Scientist: The target is an HdeA/HdeB family protein from Hyphomicrobiales: MPDLKALSERPNRLIARAGLVLCLLCATTAAHGAEPRLTGAGGLSCRVLDSPSKARLADGSAALQWSLGYLTGRVQSAAGERHKRFTGPDGIAAEIIAYCRAHPDRQIVDAAAEFFSP

The starting minibinder is: SAVDFSGYSQEQLLRAIRDLRRAILRKYGLTEASAEDGSPDVRLLLAYLIYDRRTLRENANAPADKRREVIRDTAESLQDVAEFAAQ

Modelled complex:
Amino acid sequence: MPDLKALSERPNRLIARAGLVLCLLCATTAAHGAEPRLTGAGGLSCRVLDSPSKARLADGSAALQWSLGYLTGRVQSAAGERHKRFTGPDGIAAEIIAYCRAHPDRQIVDAAAEFFSP
Amino acid sequence: SAVDFSGYSQEQLLRAIRDLRRAILRKYGLTEASAEDGSPDVRLLLAYLIYDRRTLRENANAPADKRREVIRDTAESLQDVAEFAAQ
């Protein structure tokens, strides 16, 4: 016959530990969604494009050039993948800026990847 | 040195937007059609001009209070662009 007393003595501690594990899992899930796996300027915050003065700085310039490279590489490596129309470097930059001003807490890679969303 | 738009009517804001665009394009001797060969600074300015025009277009049918907010924000954005261009 199993020990009912042993089962009843742990419920509060198990609930507290489960709550801590759940909080940690939520935190890792949120961090996973916000952090890219790539290195370089794709990991920069969208805030580097808040204004032309910031975008002219090294990080802003790198973010825009990185985005062009990302688009080029993805189109060349994934034939037939649907994407937004490319309207030249200035139009692409405008799309990256538009995304980033709407989502200041996201990353440059998220803005570039948006070109491939249906 | 920055202009305070807080007292501007919508018509005054729209005129400010037109005047700021003209000032930016005059500084670099550009039309919007001729800027493709420009320096990195010119290409950056064009990207913000395209963004501002797109934002106005996308909110043209928004409720009046949202539309006025967007127009004011566009005027403020273009002032930042014009100050950058004037350095």
């Amino acid at each position: 016959m199993p020990d009912l007393k042993a089962l009843s003595e742990r419920p509060n501690r198990l609930i507290a530990r489960a709550g801590l594990v759940l909080c940690l899992l939520c935190a890792t899930t949120a961090a996973h969604g916000a952090e890219p796996r790539l290195t370089g300027a794709g990991g920069l915050s969208c805030r580097v494009l808040d204004s032309p003065s910031k975008a002219r700085l090294a990080d802003g310039s790198a973010a825009l050039q990185w985005s062009l490279g990302y688009l080029t590489g993805r189109v060349q490596s994934a034939a037939g993948e649907r994407h937004k129309r490319f309207t030249g470097p200035d139009g692409i930059a405008a799309e990256i800026i538009a995304y980033c001003r709407a989502h200041p807490d996201r990353q440059i890679v998220d803005a570039a990847a948006e070109f491939f969303s249906p | 040195s920055a202009v305070d738009f807080s007292g501007y009517s919508q018509e005054q804001l729209l005129r400010a937007i037109r005047d700021l665009r003209r000032a930016i394009l005059r500084k670099y001797g550009l039309t919007e059609a001729s800027a493709e060969d420009g320096s990195p600074d010119v290409r950056l300015l064009l990207a913000y001009l395209i963004y501002d025009r797109r934002t106005l277009r996308e909110n043209a049918n928004a409720p009046a209070d949202k539309r006025r907010e967007v127009i004011r924000d566009t005027a403020e954005s273009l002032q930042d662009v014009a100050e950058f261009a004037a350095q």

Colleague: Every structure and outcome here is a model's prediction, untested by experiment.

Scientist: Binder E76, in helix 3, has no stable contact with the target. Is E76->Q likely to make the binder stickier?

Colleague: Yes, it is predicted to be stickier, and this mutant becomes the current lead. Glutamine removes a negative charge but makes no lasting contact either, so the contacts don't explain the gain.

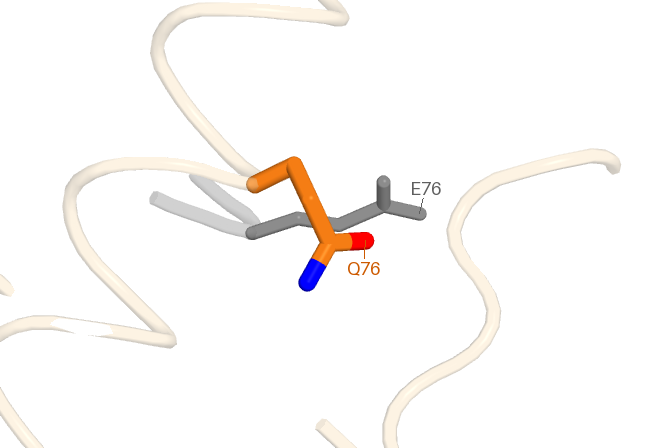
E76->Q, with the old side chain gray and the new one orange; target residues, blue in close-ups, are too distant to appear here. Throughout, dashed lines are the polar contacts of just the one model drawn; the discussion ignores those that don't recur across predictions.

Scientist: Binder I50, in helix 2, rests against target D90 and A94. Would the I50->M mutant be preferred over the current lead?

Colleague: No, the current lead is predicted to bind better. Methionine loses both contacts and the pose shifts, with binder L44 moving from target A55 and R56 to A93 and I97. The branched isoleucine may fit here better than a long, flexible chain.

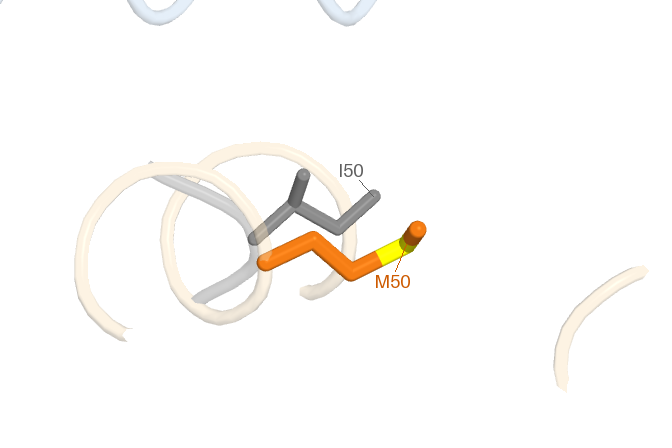
I50->M, with the old binder overlaid on the new pose and no target residue near enough to draw.

Scientist: In binder helix 3, V81 touches target P52, and F84 covers target P52, S53 and R56. Tell me plainly whether V81->W/F84->D helps or harms binding.

Colleague: It harms predicted binding badly, leaving no reliable pose. Tryptophan may crowd the proline, and aspartate removes an aromatic surface, but their effects can't be separated.

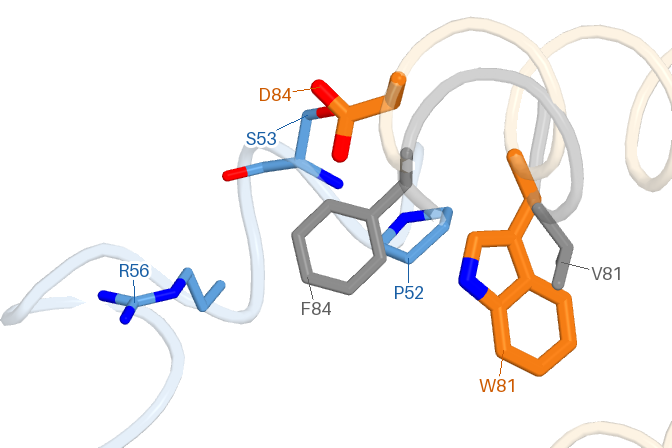
V81->W/F84->D overlaid on the earlier pose, beside target P52, S53 and R56.

Scientist: Binder T55, in helix 2, makes no consistent target contact. T55->K: keep or toss, binding-wise?

Colleague: Keep; predicted binding improves greatly, making this the current lead. The lysine has no stable partner, but neighbouring binder R54 trades its packing against target E95 for hydrogen bonds to target T87 and the G91 backbone. The benefit may therefore be indirect.

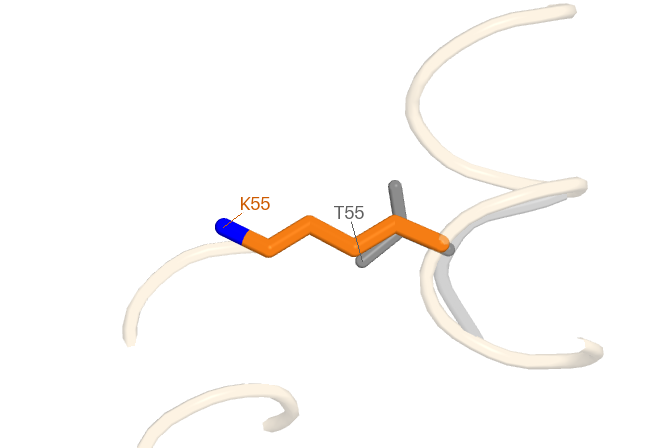
T55->K, with no target residue near enough to draw.

Scientist: Binder Y51, in helix 2, lies against target A94, I97, A98 and R101. Claim: Y51->F makes a better binder than the current lead. Agree or disagree?

Colleague: Disagree; it is predicted to bind far worse. Phenylalanine keeps only target A98 and R101, and binder R54 loses both new hydrogen bonds, although some contacts form elsewhere. In this pose, the tyrosine hydroxyl may help position the helix.

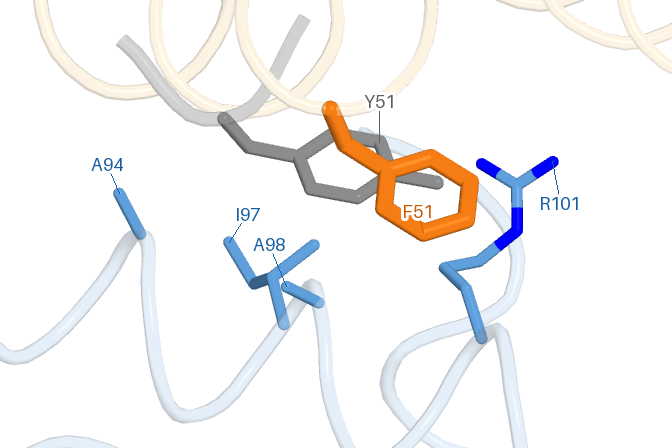
Y51->F beside target A94, I97, A98 and R101.

Scientist: Binder D73, in helix 3, has no regular partner on the target. True or false: with D73->E, the binder no longer binds as well as the current lead.

Colleague: True, its modelled binding is far weaker. Glutamate finds no partner either, yet binder Y51 loses target A94, and binder R54 loses the same two hydrogen bonds. How one extra methylene would cause that is unclear.

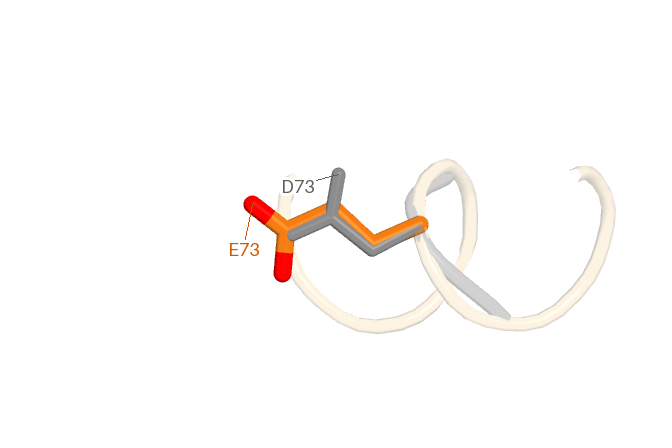
D73->E, with the old binder overlaid on the new pose and no target residue within drawing range.

Scientist: In binder helix 2, R43 forms a salt bridge with target D90, and I50 touches target D90 and A94. Is R43->V/I50->M likely to make the binder stickier?

Colleague: No, it is expected to be less sticky. Valine meets target P89 and D90, methionine meets target D90 and G91, and binder R54's two hydrogen bonds disappear. Losing the salt bridge may matter, but I50->M is also unfavourable alone in an earlier lead.

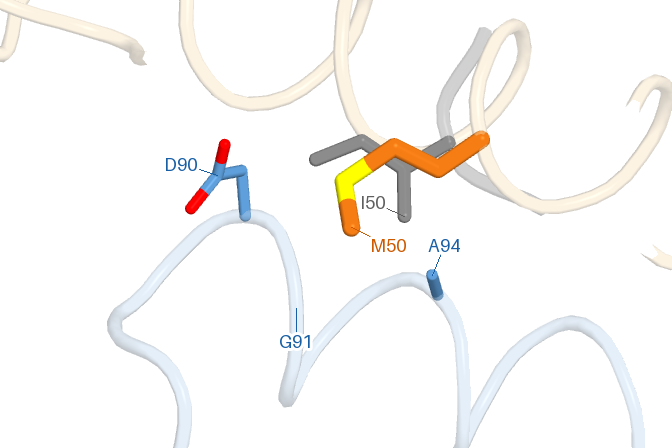
The I50->M edit beside target D90, G91 and A94.

Scientist: Binder Y48 hydrogen-bonds to the backbone of target L49 and S51, and lies against target S51, P52, A55 and I97. Binder D52, also in helix 2, has no stable contact. Would Y48->S/D52->Y be preferred over the current lead?

Colleague: Yes, it is predicted to bind better and becomes the current lead. Serine only grazes target P52 and A94, while the new tyrosine rests on target A98. The pose shifts, and binder L44 leaves target A55 and R56 for A93, A94 and I97. Relocating the bulky ring may let the helix settle differently, though neither edit can take sole credit.

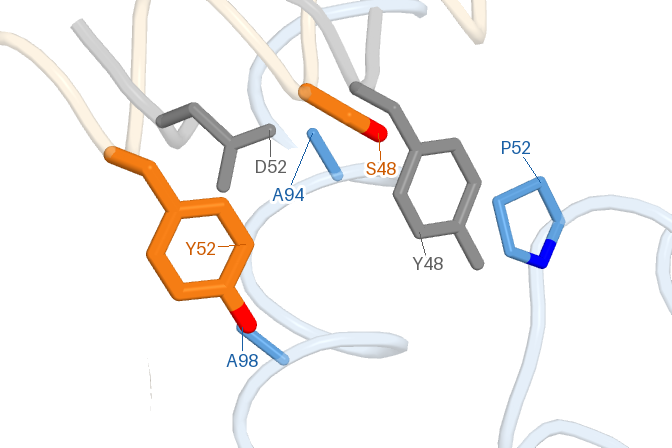
Y48->S/D52->Y beside target P52, A94 and A98, with the old binder overlaid on the new pose.

Scientist: In binder helix 2, L45 touches target P52, and A47 touches target D90. Plainly, does L45->V/A47->G help or harm?

Colleague: It harms predicted binding severely, and no dependable pose emerges. Both replacements are smaller and less inclined to form a helix, so either could weaken the packing or the helix itself.

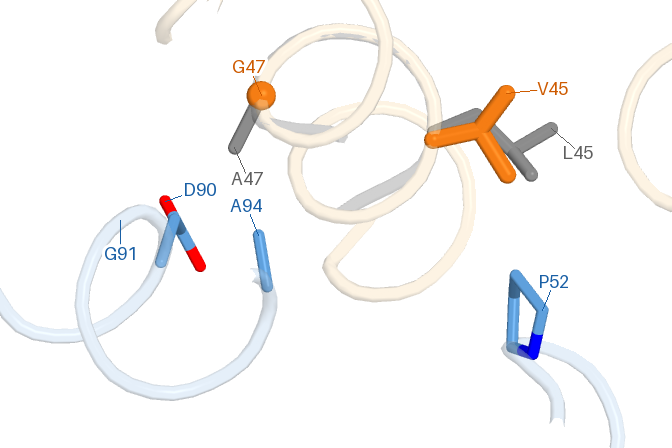
L45->V/A47->G overlaid on the earlier pose, beside target P52, D90, G91 and A94.

Scientist: Binder Y28, in helix 1, has no lasting target contact, and binder D73 now just brushes target A102. Y28->K/D73->E: keep or toss?

Colleague: Either; predicted binding is about the same, so the current lead stays. Lysine finds no partner, and glutamate still brushes target A102. The earlier penalty for D73->E may depend on the pose, or Y28->K may offset it.

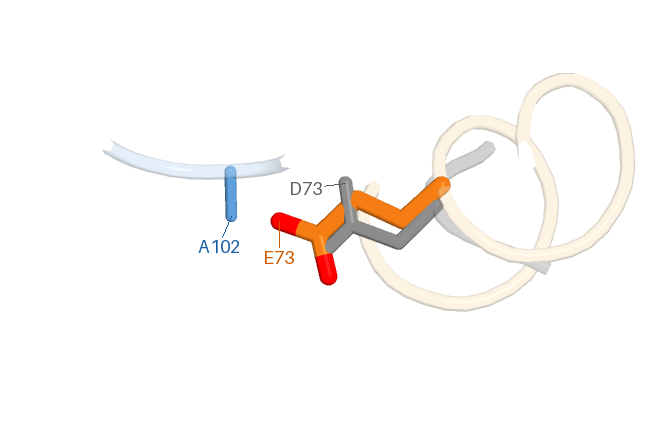
The D73->E edit beside target A102.

Scientist: Binder S48 lightly touches target P52 and A94. Claim: the S48->N mutant binds better than the current lead. Agree or disagree?

Colleague: Disagree; it is predicted to bind worse. Asparagine settles against target A94, while binder L44 loses that contact. In this pose, the larger polar group may displace more useful hydrophobic packing.

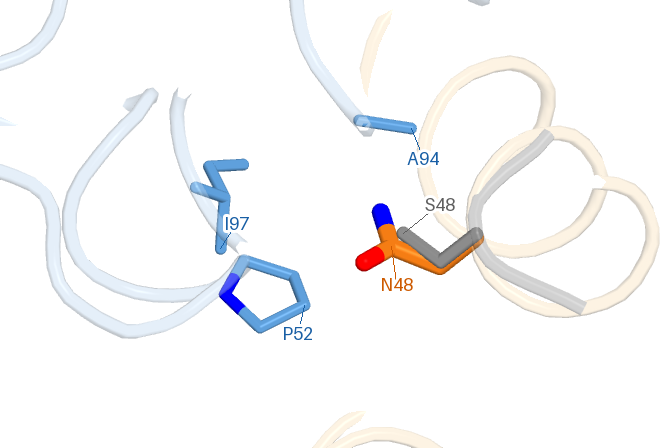
S48->N beside target P52, A94 and I97.

Scientist: Binder Y51 now rests on target E95 and A98. True or false: with Y51->F, the binder no longer binds as well as the current lead.

Colleague: False; it is predicted to bind about as well, and the current lead stays. Phenylalanine keeps both contacts, suggesting that the ring suffices here. The same edit is very costly in the earlier pose, so a verdict needn't survive a change in geometry.

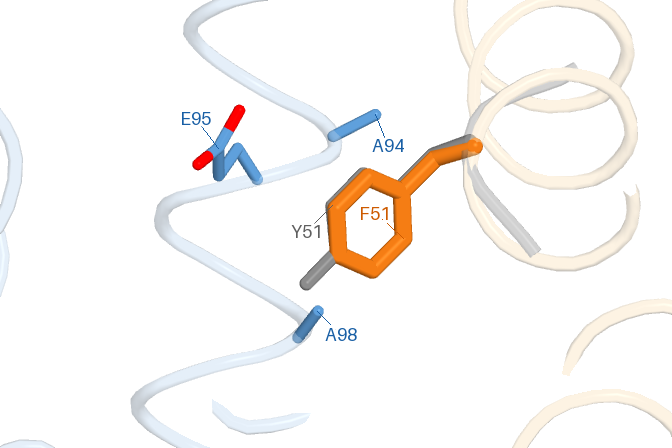
Y51->F beside target A94, E95 and A98.

Scientist: Binder R54, in helix 2, forms a salt bridge with target E95. Is R54->M likely to make the binder stickier?

Colleague: No, it is predicted to be far less sticky. Methionine holds no stable target contact. It is long but uncharged, so the lost pairing with the glutamate is the likely cause.

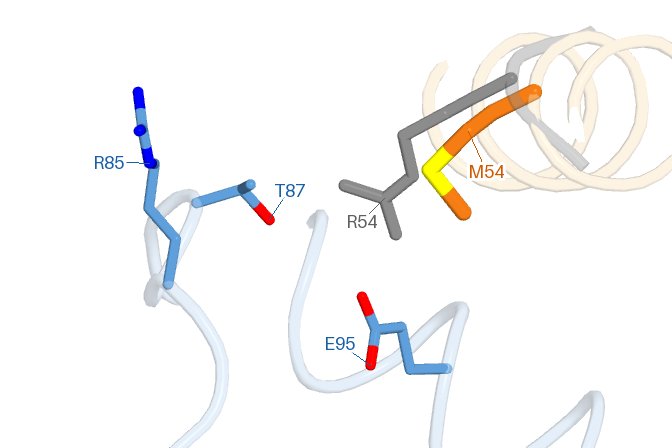
R54->M beside target R85, T87 and E95.

Scientist: Binder D65, in helix 3, makes no persistent target contact. Would D65->A be preferred over the current lead?

Colleague: No; neither is predicted to bind better, so the current lead stays. Alanine doesn't engage the target either, which suggests this side chain contributes little to the interface.

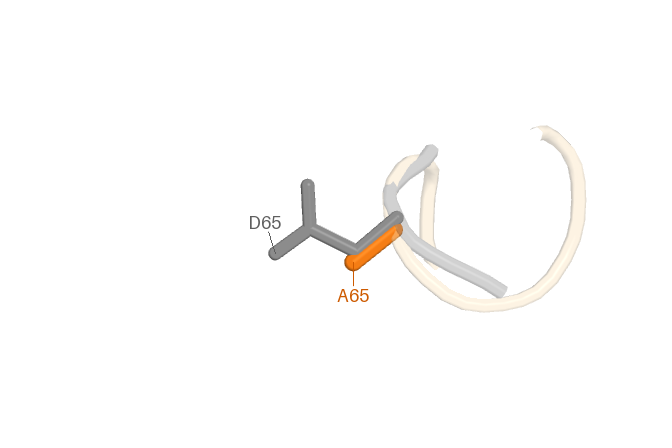
D65->A, with no target residue close enough to show.

Scientist: Binder L44, in helix 2, sits among target P52, A93, A94 and I97. Tell me plainly whether L44->S helps or harms.

Colleague: It harms predicted binding greatly, and the binder can't be placed with confidence. Small, polar serine probably cannot cover this nonpolar patch as leucine does.

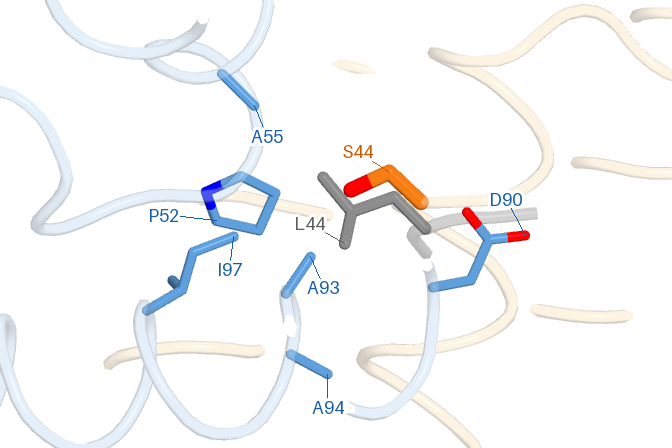
L44->S beside target P52, A55, D90, A93, A94 and I97.

Scientist: Binder L44 covers that patch, and binder Y52 touches target A98. L44->W/Y52->F: keep or toss?

Colleague: Toss; predicted binding worsens sharply, with no trustworthy pose. Tryptophan may be too bulky for the leucine's place, though the lost tyrosine hydroxyl could also contribute.

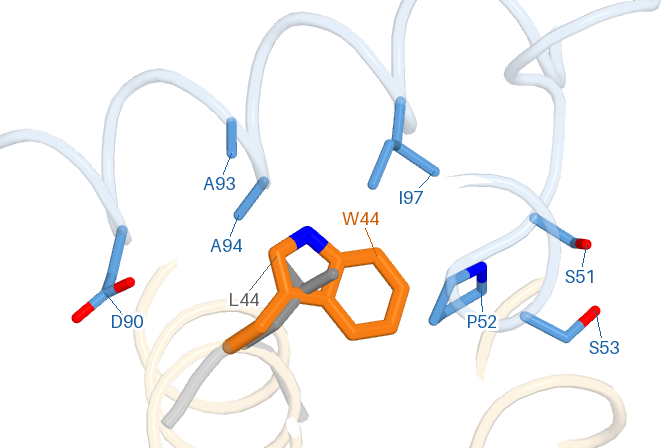
The L44->W edit overlaid on the earlier pose, with target residues including P52, A93, A94 and I97.

Scientist: Which design is best overall?

Colleague: The one carrying Y48->S/D52->Y/T55->K/E76->Q. It is predicted to bind far better than the start, with a confidently modelled interface: SAVDFSGYSQEQLLRAIRDLRRAILRKYGLTEASAEDGSPDVRLLLASLIYYRRKLRENANAPADKRREVIRDTAQSLQDVAEFAAQ

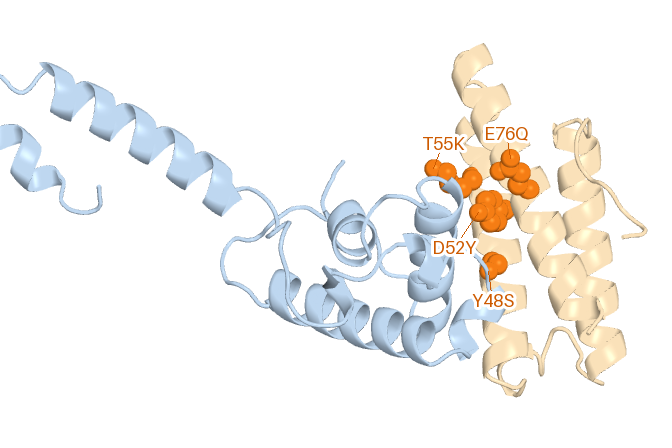
The final complex, with the target pale blue, the binder pale orange and side chains that differ from the start as orange spheres.

Scientist: What does this target want from a binder?

Colleague: The predictions favour a helix with a nonpolar centre and charged edges. At the centre is a medium-sized hydrophobic side chain, binder L44, against target P52, A93, A94 and I97. Binder L45 and F84 also cover target P52, and the aromatic rings of binder Y51 and Y52 meet target A98.

Around that centre, binder R54 pairs with target E95, the salt bridge best supported by a single edit. Binder D41, R43 and D80 pair with target R56, D90 and R101, respectively. In the final pose, serine is favoured over asparagine at binder position 48. Binder K55 and Q76 are favoured too, despite lacking stable contacts.

The predictions argue against serine at binder position 44, removing the charge at 54 and, at least in the earlier pose, methionine at 50. Paired edits also caution, less specifically, against tryptophan at 44 or 81, aspartate at 84, and smaller, weaker helix formers at 45 and 47.